Designing a minibinder for a Streptomyces YlxR domain-containing protein

The binder covers a patch of strands, loops and a little helix on its target, a YlxR domain-containing protein from Streptomyces. The patch offers an open strand edge, hydrophobic leucines and positively charged arginines.

The target sequence is: MLSMRCVNCAGTVQDFRRLTDAEKTYVAGQKPKHTRLGAYYRCSREGCLRFQRLGNHKDGGSFPKPETKAPGKDSELEAKAKG

The starting 94-residue minibinder is: SRAQRAMNDLQEALKALISGNSDLAEEFIRKYPSRRIARKLRRAKRKARRLRKKGLSKKEVQEYSQDPFDEALEAVREEYPGKVVVNIDWPDGD

The two are predicted to dock like this:
């Protein structure tokens, strides 16, 4: 278990996990060509988009917000049918 | 915890390397015997030493030594697994 101060969570200590391959691809586009992508970890707090380097928490950024699907009408109908 | 003590000791050794002092790194290698750790930390020592000989600032030495430093951190995390909090405040004054 690895924890660091998360820049996006007001410096509070959060658990971090290794990046997925897709996340590494995004970080590769944000960093210089020779950047060691395995050095970056992602904050595990729900909704947080922070990635940062293990040895340097100031070296990081944020993943883009996921697009929100709007299933509200369908979800409401689905819940009513189950209910 | 043992993992947290190893990580704290490593962080101090790496900070000392940036400042031109390799004693803590060699003490770390003796205190935490591992072929992999010794290899990674000595690589970090050689890199930091070369950069300091070029007259680079502490900030520049840290920046250009990040890869071997990361490898040393990873080696210690693998050899001493467990819960660890890692927050390194690198020296930045000359």
């Amino acid at each position: 278990m690895l924890s660091m101060r998360c820049v996006n969570c007001a410096g509070t200590v959060q658990d971090f996990r290794r990046l997925t391959d897709a996340e590494k691809t995004y970080v590769a586009g944000q960093k210089p060509k020779h950047t060691r992508l395995g050095a970056y970890y992602r904050c595990s707090r729900e909704g947080c988009l922070r990635f940062q380097r293990l040895g340097n928490h100031k070296d990081g950024g944020s993943f883009p917000k996921p697009e929100t699907k709007a299933p509200g009408k369908d979800s409401e109908l689905e819940a009513k049918a189950k209910g | 915890s043992r993992a947290q003590r190893a990580m704290n000791d490593l962080q101090e050794a790496l900070k000392a390397l940036i400042s031109g002092n390799s004693d803590l790194a060699e003490e770390f290698i003796r205190k935490y015997p591992s072929r992999r750790i010794a290899r990674k930390l000595r690589r970090a020592k050689r890199k930091a030493r070369r950069l300091r000989k070029k007259g680079l600032s502490k900030k520049e030495v840290q920046e250009y030594s990040q890869d071997p430093f990361d490898e040393a951190l990873e080696a210690v995390r693998e050899e001493y697994p467990g819960k660890v909090v890692v927050n390194i405040d690198w020296p930045d004054g000359d």

The binder lays its fourth helix across this surface, pairs a strand with the target's first strand, and extends the interface with the following loop. All structures and binding outcomes here are computed rather than measured.

1. Does p.Ala25Val make the binder stickier to the target? Yes, it is predicted to be stickier, and the variant becomes the working design. Position 25 lies in the binder's second helix, where neither alanine nor valine keeps a steady contact with the target. Elsewhere, binder Asp89 gains a salt bridge to target Arg5. The larger side chain may adjust the binder's own packing, but no direct contact explains the gain.

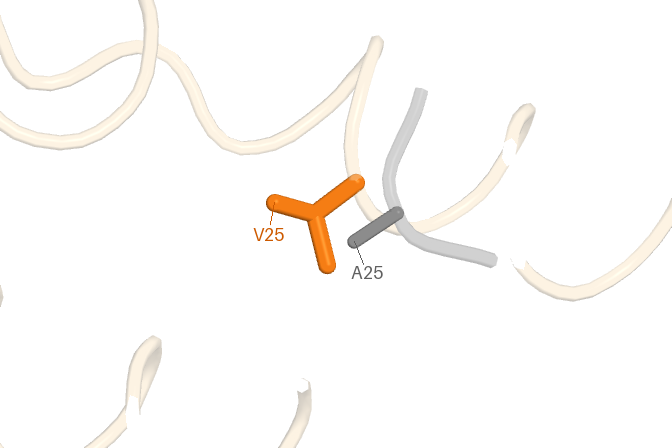
The binder's p.Ala25Val change appears with the old side chain gray and the new one orange; target residues, blue in close-ups, are too distant to be drawn. The close-ups each come from a single predicted structure, whose polar contacts are dashed; the discussion ignores those that don't recur across predictions.

2. With p.Leu73Thr, p.Glu74Ser, p.Asn87Trp and p.Trp90Tyr together, does the binder become less sticky? Yes, much less by prediction, and it can no longer be placed reliably on the target. In the working design, helix residue Leu73 rests against target Leu54, and Glu74 bonds with target Arg18 and Tyr41. In the binder's loop, Asn87 and Trp90 hydrogen-bond to the backbone of target Arg5 and Gly55, respectively. Shortening the helix side chains or reshaping the loop could each do harm, so no single change takes the blame.

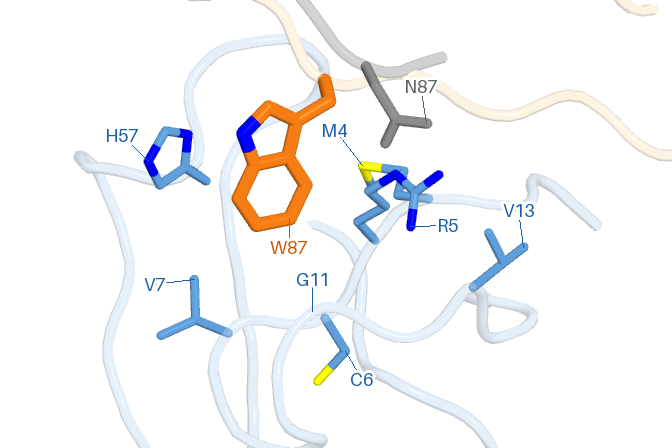
The p.Asn87Trp change is shown with target residues including Met4, Arg5 and Val13.

3. Should p.Gln66Phe take priority when choosing binders to make? No, predicted binding falls sharply. Gln66, in the binder's fourth helix, lies against target Arg53, whereas the phenylalanine variant yields no dependable complex. A rigid, nonpolar ring may suit this charged spot less well than a flexible amide.

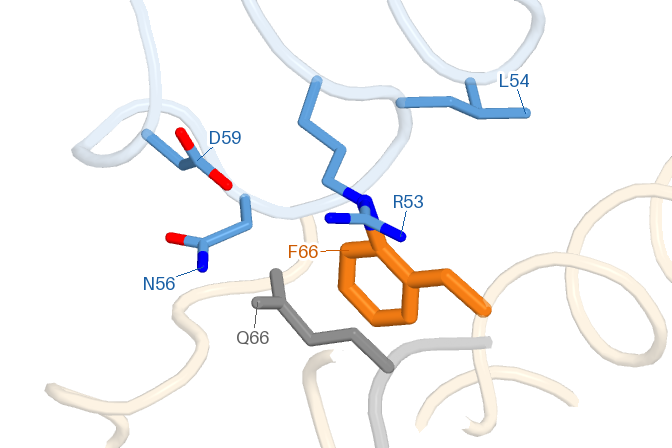
The p.Gln66Phe change is shown near target Arg53, Leu54, Asn56 and Asp59.

4. Would a variant with p.Leu73Met, p.Val84Tyr, p.Asn87Tyr and p.Trp90Arg be preferred for engaging the target? No, the working design is expected to bind far better. Besides revisiting helix and loop positions from round 2, this set alters strand residue Val84, which pairs its backbone with target Met1 and Ser3 and touches target Leu2. The variant's placement is uncertain, and the effects of its changes cannot be separated.

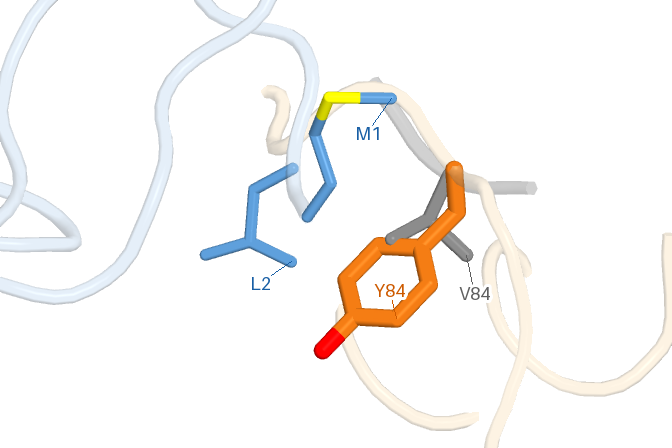
The p.Val84Tyr change is shown beside target Met1 and Leu2.

5. Does p.Asp89Ala sacrifice binding strength? Yes, a great deal of predicted strength is lost. Asp89 in the binder's loop forms the salt bridge to target Arg5 that appears in round 1. Alanine cannot supply it, and no convincing bound arrangement remains, which suggests that negative charge near this arginine matters.

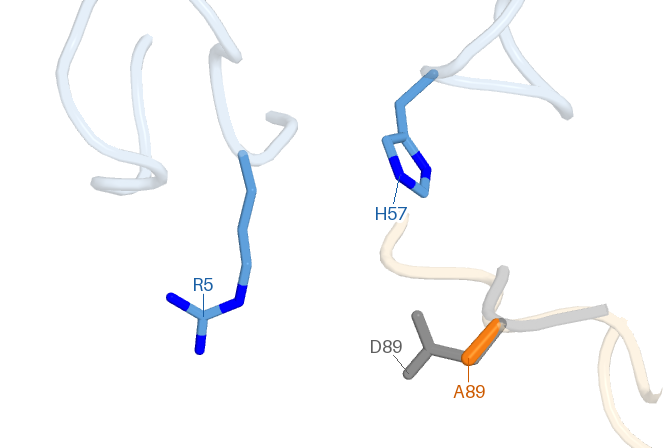
The p.Asp89Ala change is shown with target Arg5 and His57.

6. Does p.Gln66Leu give the target a stronger partner than the working design? No, a far weaker one is predicted, with no trustworthy placement. Leucine is closer to glutamine in size than phenylalanine is, so bulk alone seems an unlikely explanation. Both replacements remove a polar amide beside target Arg53, and that may be their shared problem.

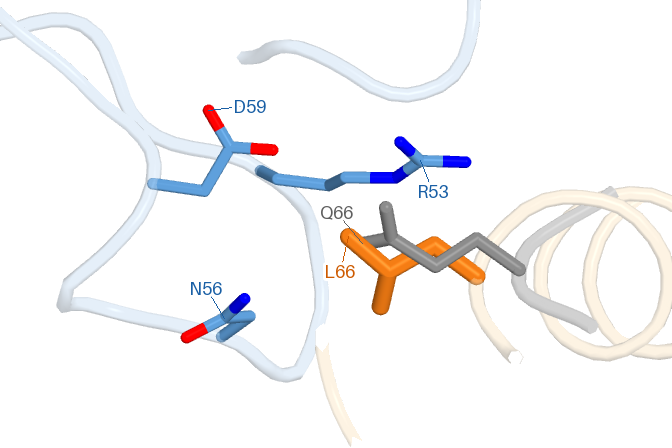
The p.Gln66Leu change is shown near target Arg53, Asn56 and Asp59.

7. Does p.Arg77Ile make the binder stickier? Yes, it is modelled as stickier, and the change is carried forward. Arg77 in the fourth helix touches target Leu2 and hydrogen-bonds to target Tyr41, but it also brings positive charge close to target Arg18. Isoleucine instead nestles against target Leu54. Binder Glu78 gains a salt bridge to target Arg18, and binder Asp70 gains contacts with target Ala39 and Gly55, although binder Asn87 loses its backbone bond to target Arg5. Relief of repulsion and better hydrophobic packing plausibly outweigh the losses.

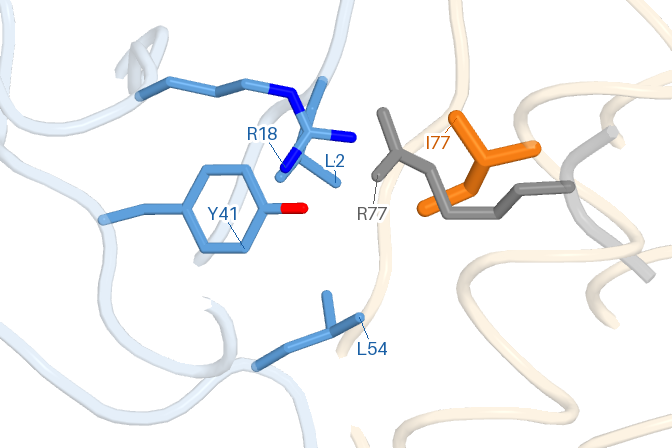
The p.Arg77Ile change is shown among target Leu2, Arg18, Tyr41 and Leu54.

8. With p.Asp70Trp, does the binder become less sticky? Yes, it is predicted to be far less sticky. From the fourth helix, Asp70 forms a salt bridge with target Arg53, touches target Ala39 and hydrogen-bonds to the backbone of target Gly55. Tryptophan removes the charge and probably crowds this site, and the variant has no reliable docked position.

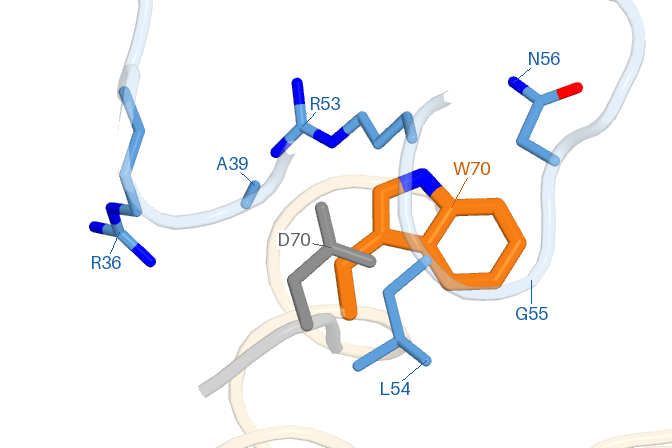
The p.Asp70Trp change is shown with target residues including Arg36, Ala39, Arg53 and Gly55.

9. Does p.Leu73Tyr deserve priority among binders to make? No, computed binding drops steeply. Tyrosine still meets target Leu54, and binder Trp90 gains contact with target His57. However, binder Asp70 loses its hydrogen bond to target Gly55, while binder Ile77 and Val84 lose their packing against target Leu54 and Leu2, respectively. The larger ring seems to disturb the fit of its neighbours.

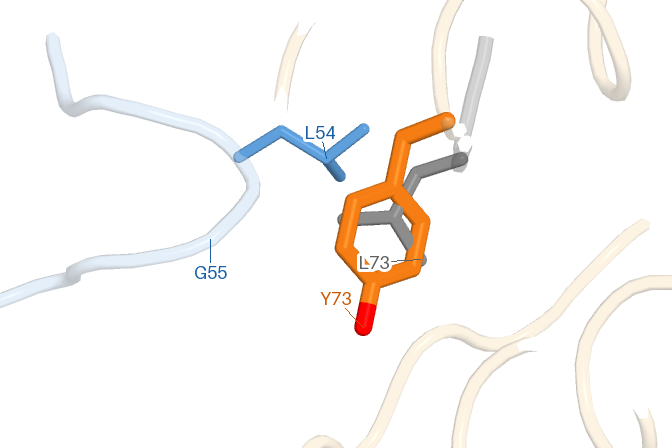
The p.Leu73Tyr change is shown beside target Leu54 and Gly55.

10. Would the p.Val86Leu variant be preferred over the working design? No, the working design is predicted to bind much better. Leucine keeps this strand position's contacts with target Leu2, Leu54 and the Ser3 backbone, and also reaches target Met4. Yet binder Val84, Val85 and Asn87 lose packing against target Leu2, Ser3 and Arg5, respectively. A slightly longer side chain may be enough to loosen the fit along the paired strands.

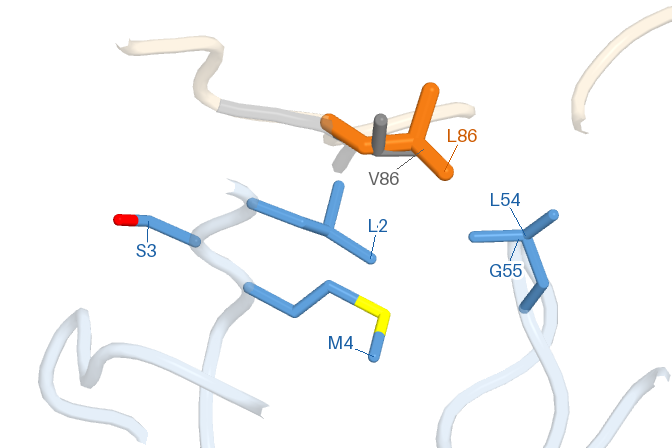
The p.Val86Leu change is shown with target Leu2, Ser3, Met4, Leu54 and Gly55.

11. Does p.Ile88Phe cost binding strength? Yes, the predicted cost is large. Ile88 in the binder's loop only grazes target Gly55 and His57. Phenylalanine sits against that glycine, and binder Gln66 gains a hydrogen bond to its backbone. These added contacts do not explain the decline.

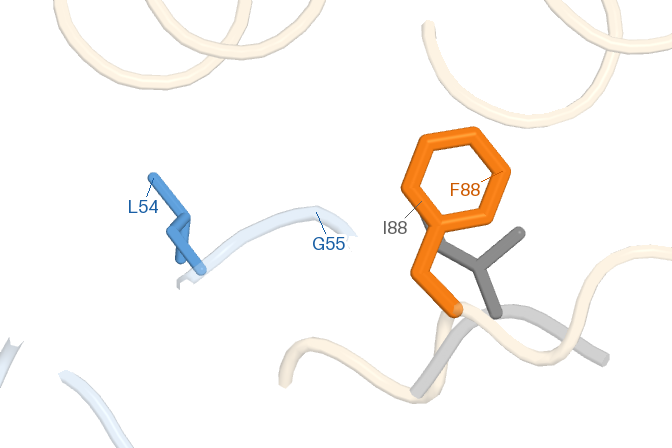
The p.Ile88Phe change is shown near target Leu54 and Gly55.

12. Does p.Asp9Glu offer the target a stronger partner? No, a roughly equivalent one is predicted, so the change is not kept. This swap in the binder's first helix preserves the charge, and neither side chain steadily touches the target. Binder Val84 loses its packing against target Leu2, with little apparent consequence.

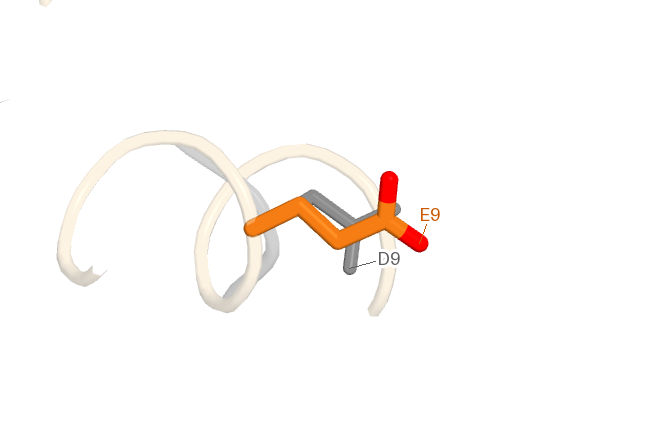
The p.Asp9Glu change is shown with no target residue near enough to draw.

13. Does p.Glu71Met make the binder stickier? No, it is modelled as about equally sticky, and Glu71 stays. This fourth-helix glutamate lies along target Arg36 and forms a salt bridge with it, whereas methionine keeps only the packing. That charge pair appears dispensable, perhaps because other acidic binder residues are nearby.

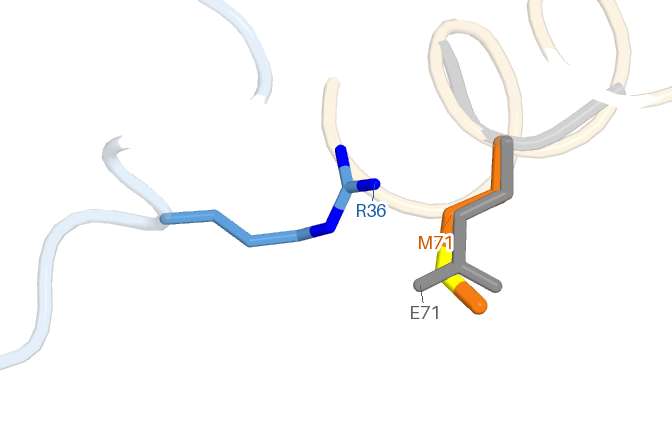
The p.Glu71Met change is shown beside target Arg36.

14. With p.Trp90Phe, is the binder less sticky? Yes, far less in the prediction. Trp90 in the loop hydrogen-bonds to the backbone of target Gly55, while phenylalanine lacks the ring NH and merely brushes that residue. Binder Gln66 and Ile88 gain contacts with the same glycine, and binder Val84 loses contact with target Leu2. The missing hydrogen-bond donor is a likely cause, though the smaller ring may also matter.

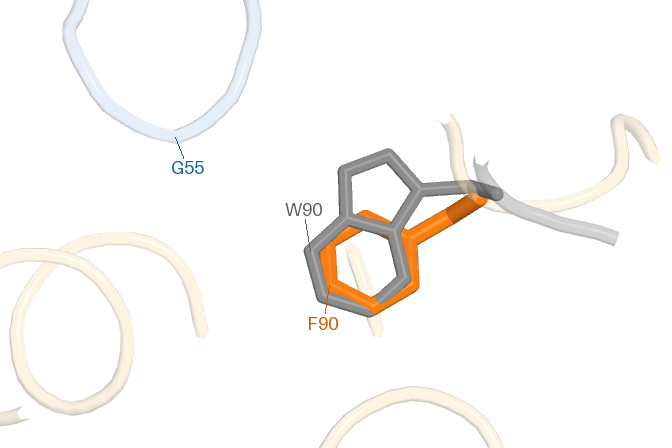
The p.Trp90Phe change is shown next to target Gly55.

15. Should a binder combining p.Met7Ile, p.Gln62Arg, p.Val76Phe and p.Asn87Asp be prioritized? Yes, predicted binding rises, and all four changes enter the working design. Binder position 7 in the first helix and position 76 in the fourth have no steady target contact before or after, and position 62 only skims the target near Asn56. In the loop, Asp87 keeps asparagine's packing against target Arg5 and adds a salt bridge. Binder Gln66, Glu74 and Ile77 gain contacts with target Gly55, Leu54 and Leu2, respectively, while binder Val84 loses its packing against that last leucine. The new charge pair is an appealing explanation, but it is not tested alone.

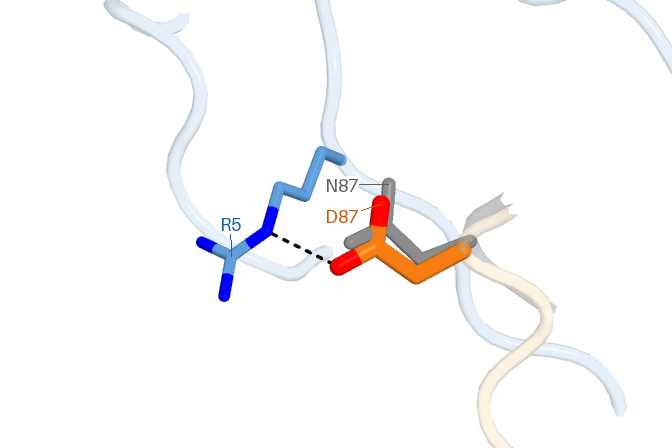
The p.Asn87Asp change is shown beside target Arg5.

16. Would p.Lys83Tyr be preferred for engaging the target? No, the working design is expected to bind far better. Lys83, at the start of the binder's strand, leans on target Met1. Tyrosine holds no lasting target contact, and binder Glu74 also loses touch with target Leu54. Lysine's flexible chain may fit the target's chain end in a way the stiff ring cannot.

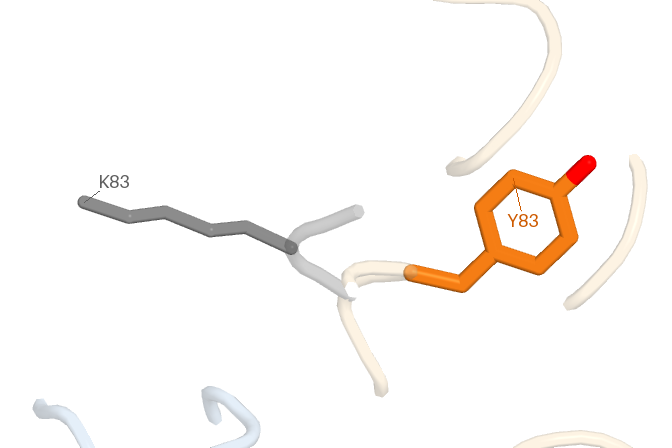
The p.Lys83Tyr change is shown with the old binder laid onto the new pose and no target residue close enough to draw.

17. Does p.Gln66Ala sacrifice binding strength? Yes, predicted strength falls. Binder Gln66 now both lies against target Arg53 and hydrogen-bonds to the backbone of target Gly55, whereas alanine scarcely reaches the arginine. Together with rounds 3 and 6, this suggests that the polar amide is useful and that a small replacement does less harm than a bulky hydrophobic one.

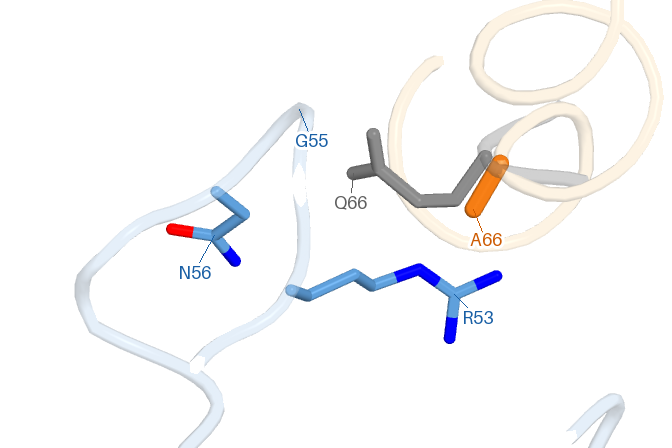
The p.Gln66Ala change is shown near target Arg53, Gly55 and Asn56.

The best design is the one from round 15, which is predicted to bind far better than the start and has a confidently modelled interface. It carries p.Met7Ile, p.Ala25Val, p.Gln62Arg, p.Val76Phe, p.Arg77Ile and p.Asn87Asp.

Its sequence is: SRAQRAINDLQEALKALISGNSDLVEEFIRKYPSRRIARKLRRAKRKARRLRKKGLSKKEVREYSQDPFDEALEAFIEEYPGKVVVDIDWPDGD

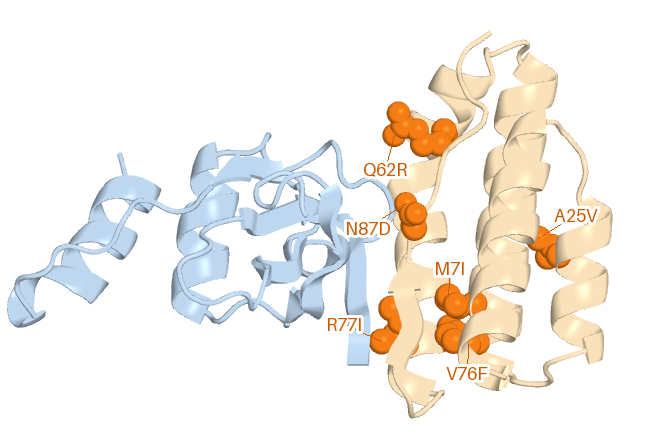
The whole final complex shows the target in pale blue and the binder in pale orange, with side chains that differ from the start as orange spheres.

For this target, the predictions favor a compact hydrophobic centre bordered by acidic side chains. Binder Leu73, Ile77 and Val86 cover target Leu2 and Leu54, while the backbone of binder Gly82, Val84 and Val86 pairs with target Met1 and Ser3. Around them, binder Asp67 and Asp70 meet target Arg53, Glu74 and the more replaceable Glu71 meet target Arg36, and Glu78 meets target Arg18. An aspartate at binder position 87 or 89 suits target Arg5.

The predictions also favor keeping binder Gln66 and Trp90 as hydrogen-bond partners for target Gly55, and flexible Lys83 beside target Met1. They argue against positive charge near target Arg18, nonpolar replacements at binder position 66, and extra bulk at binder positions 70, 73, 86 and 88, even where a larger side chain adds a contact.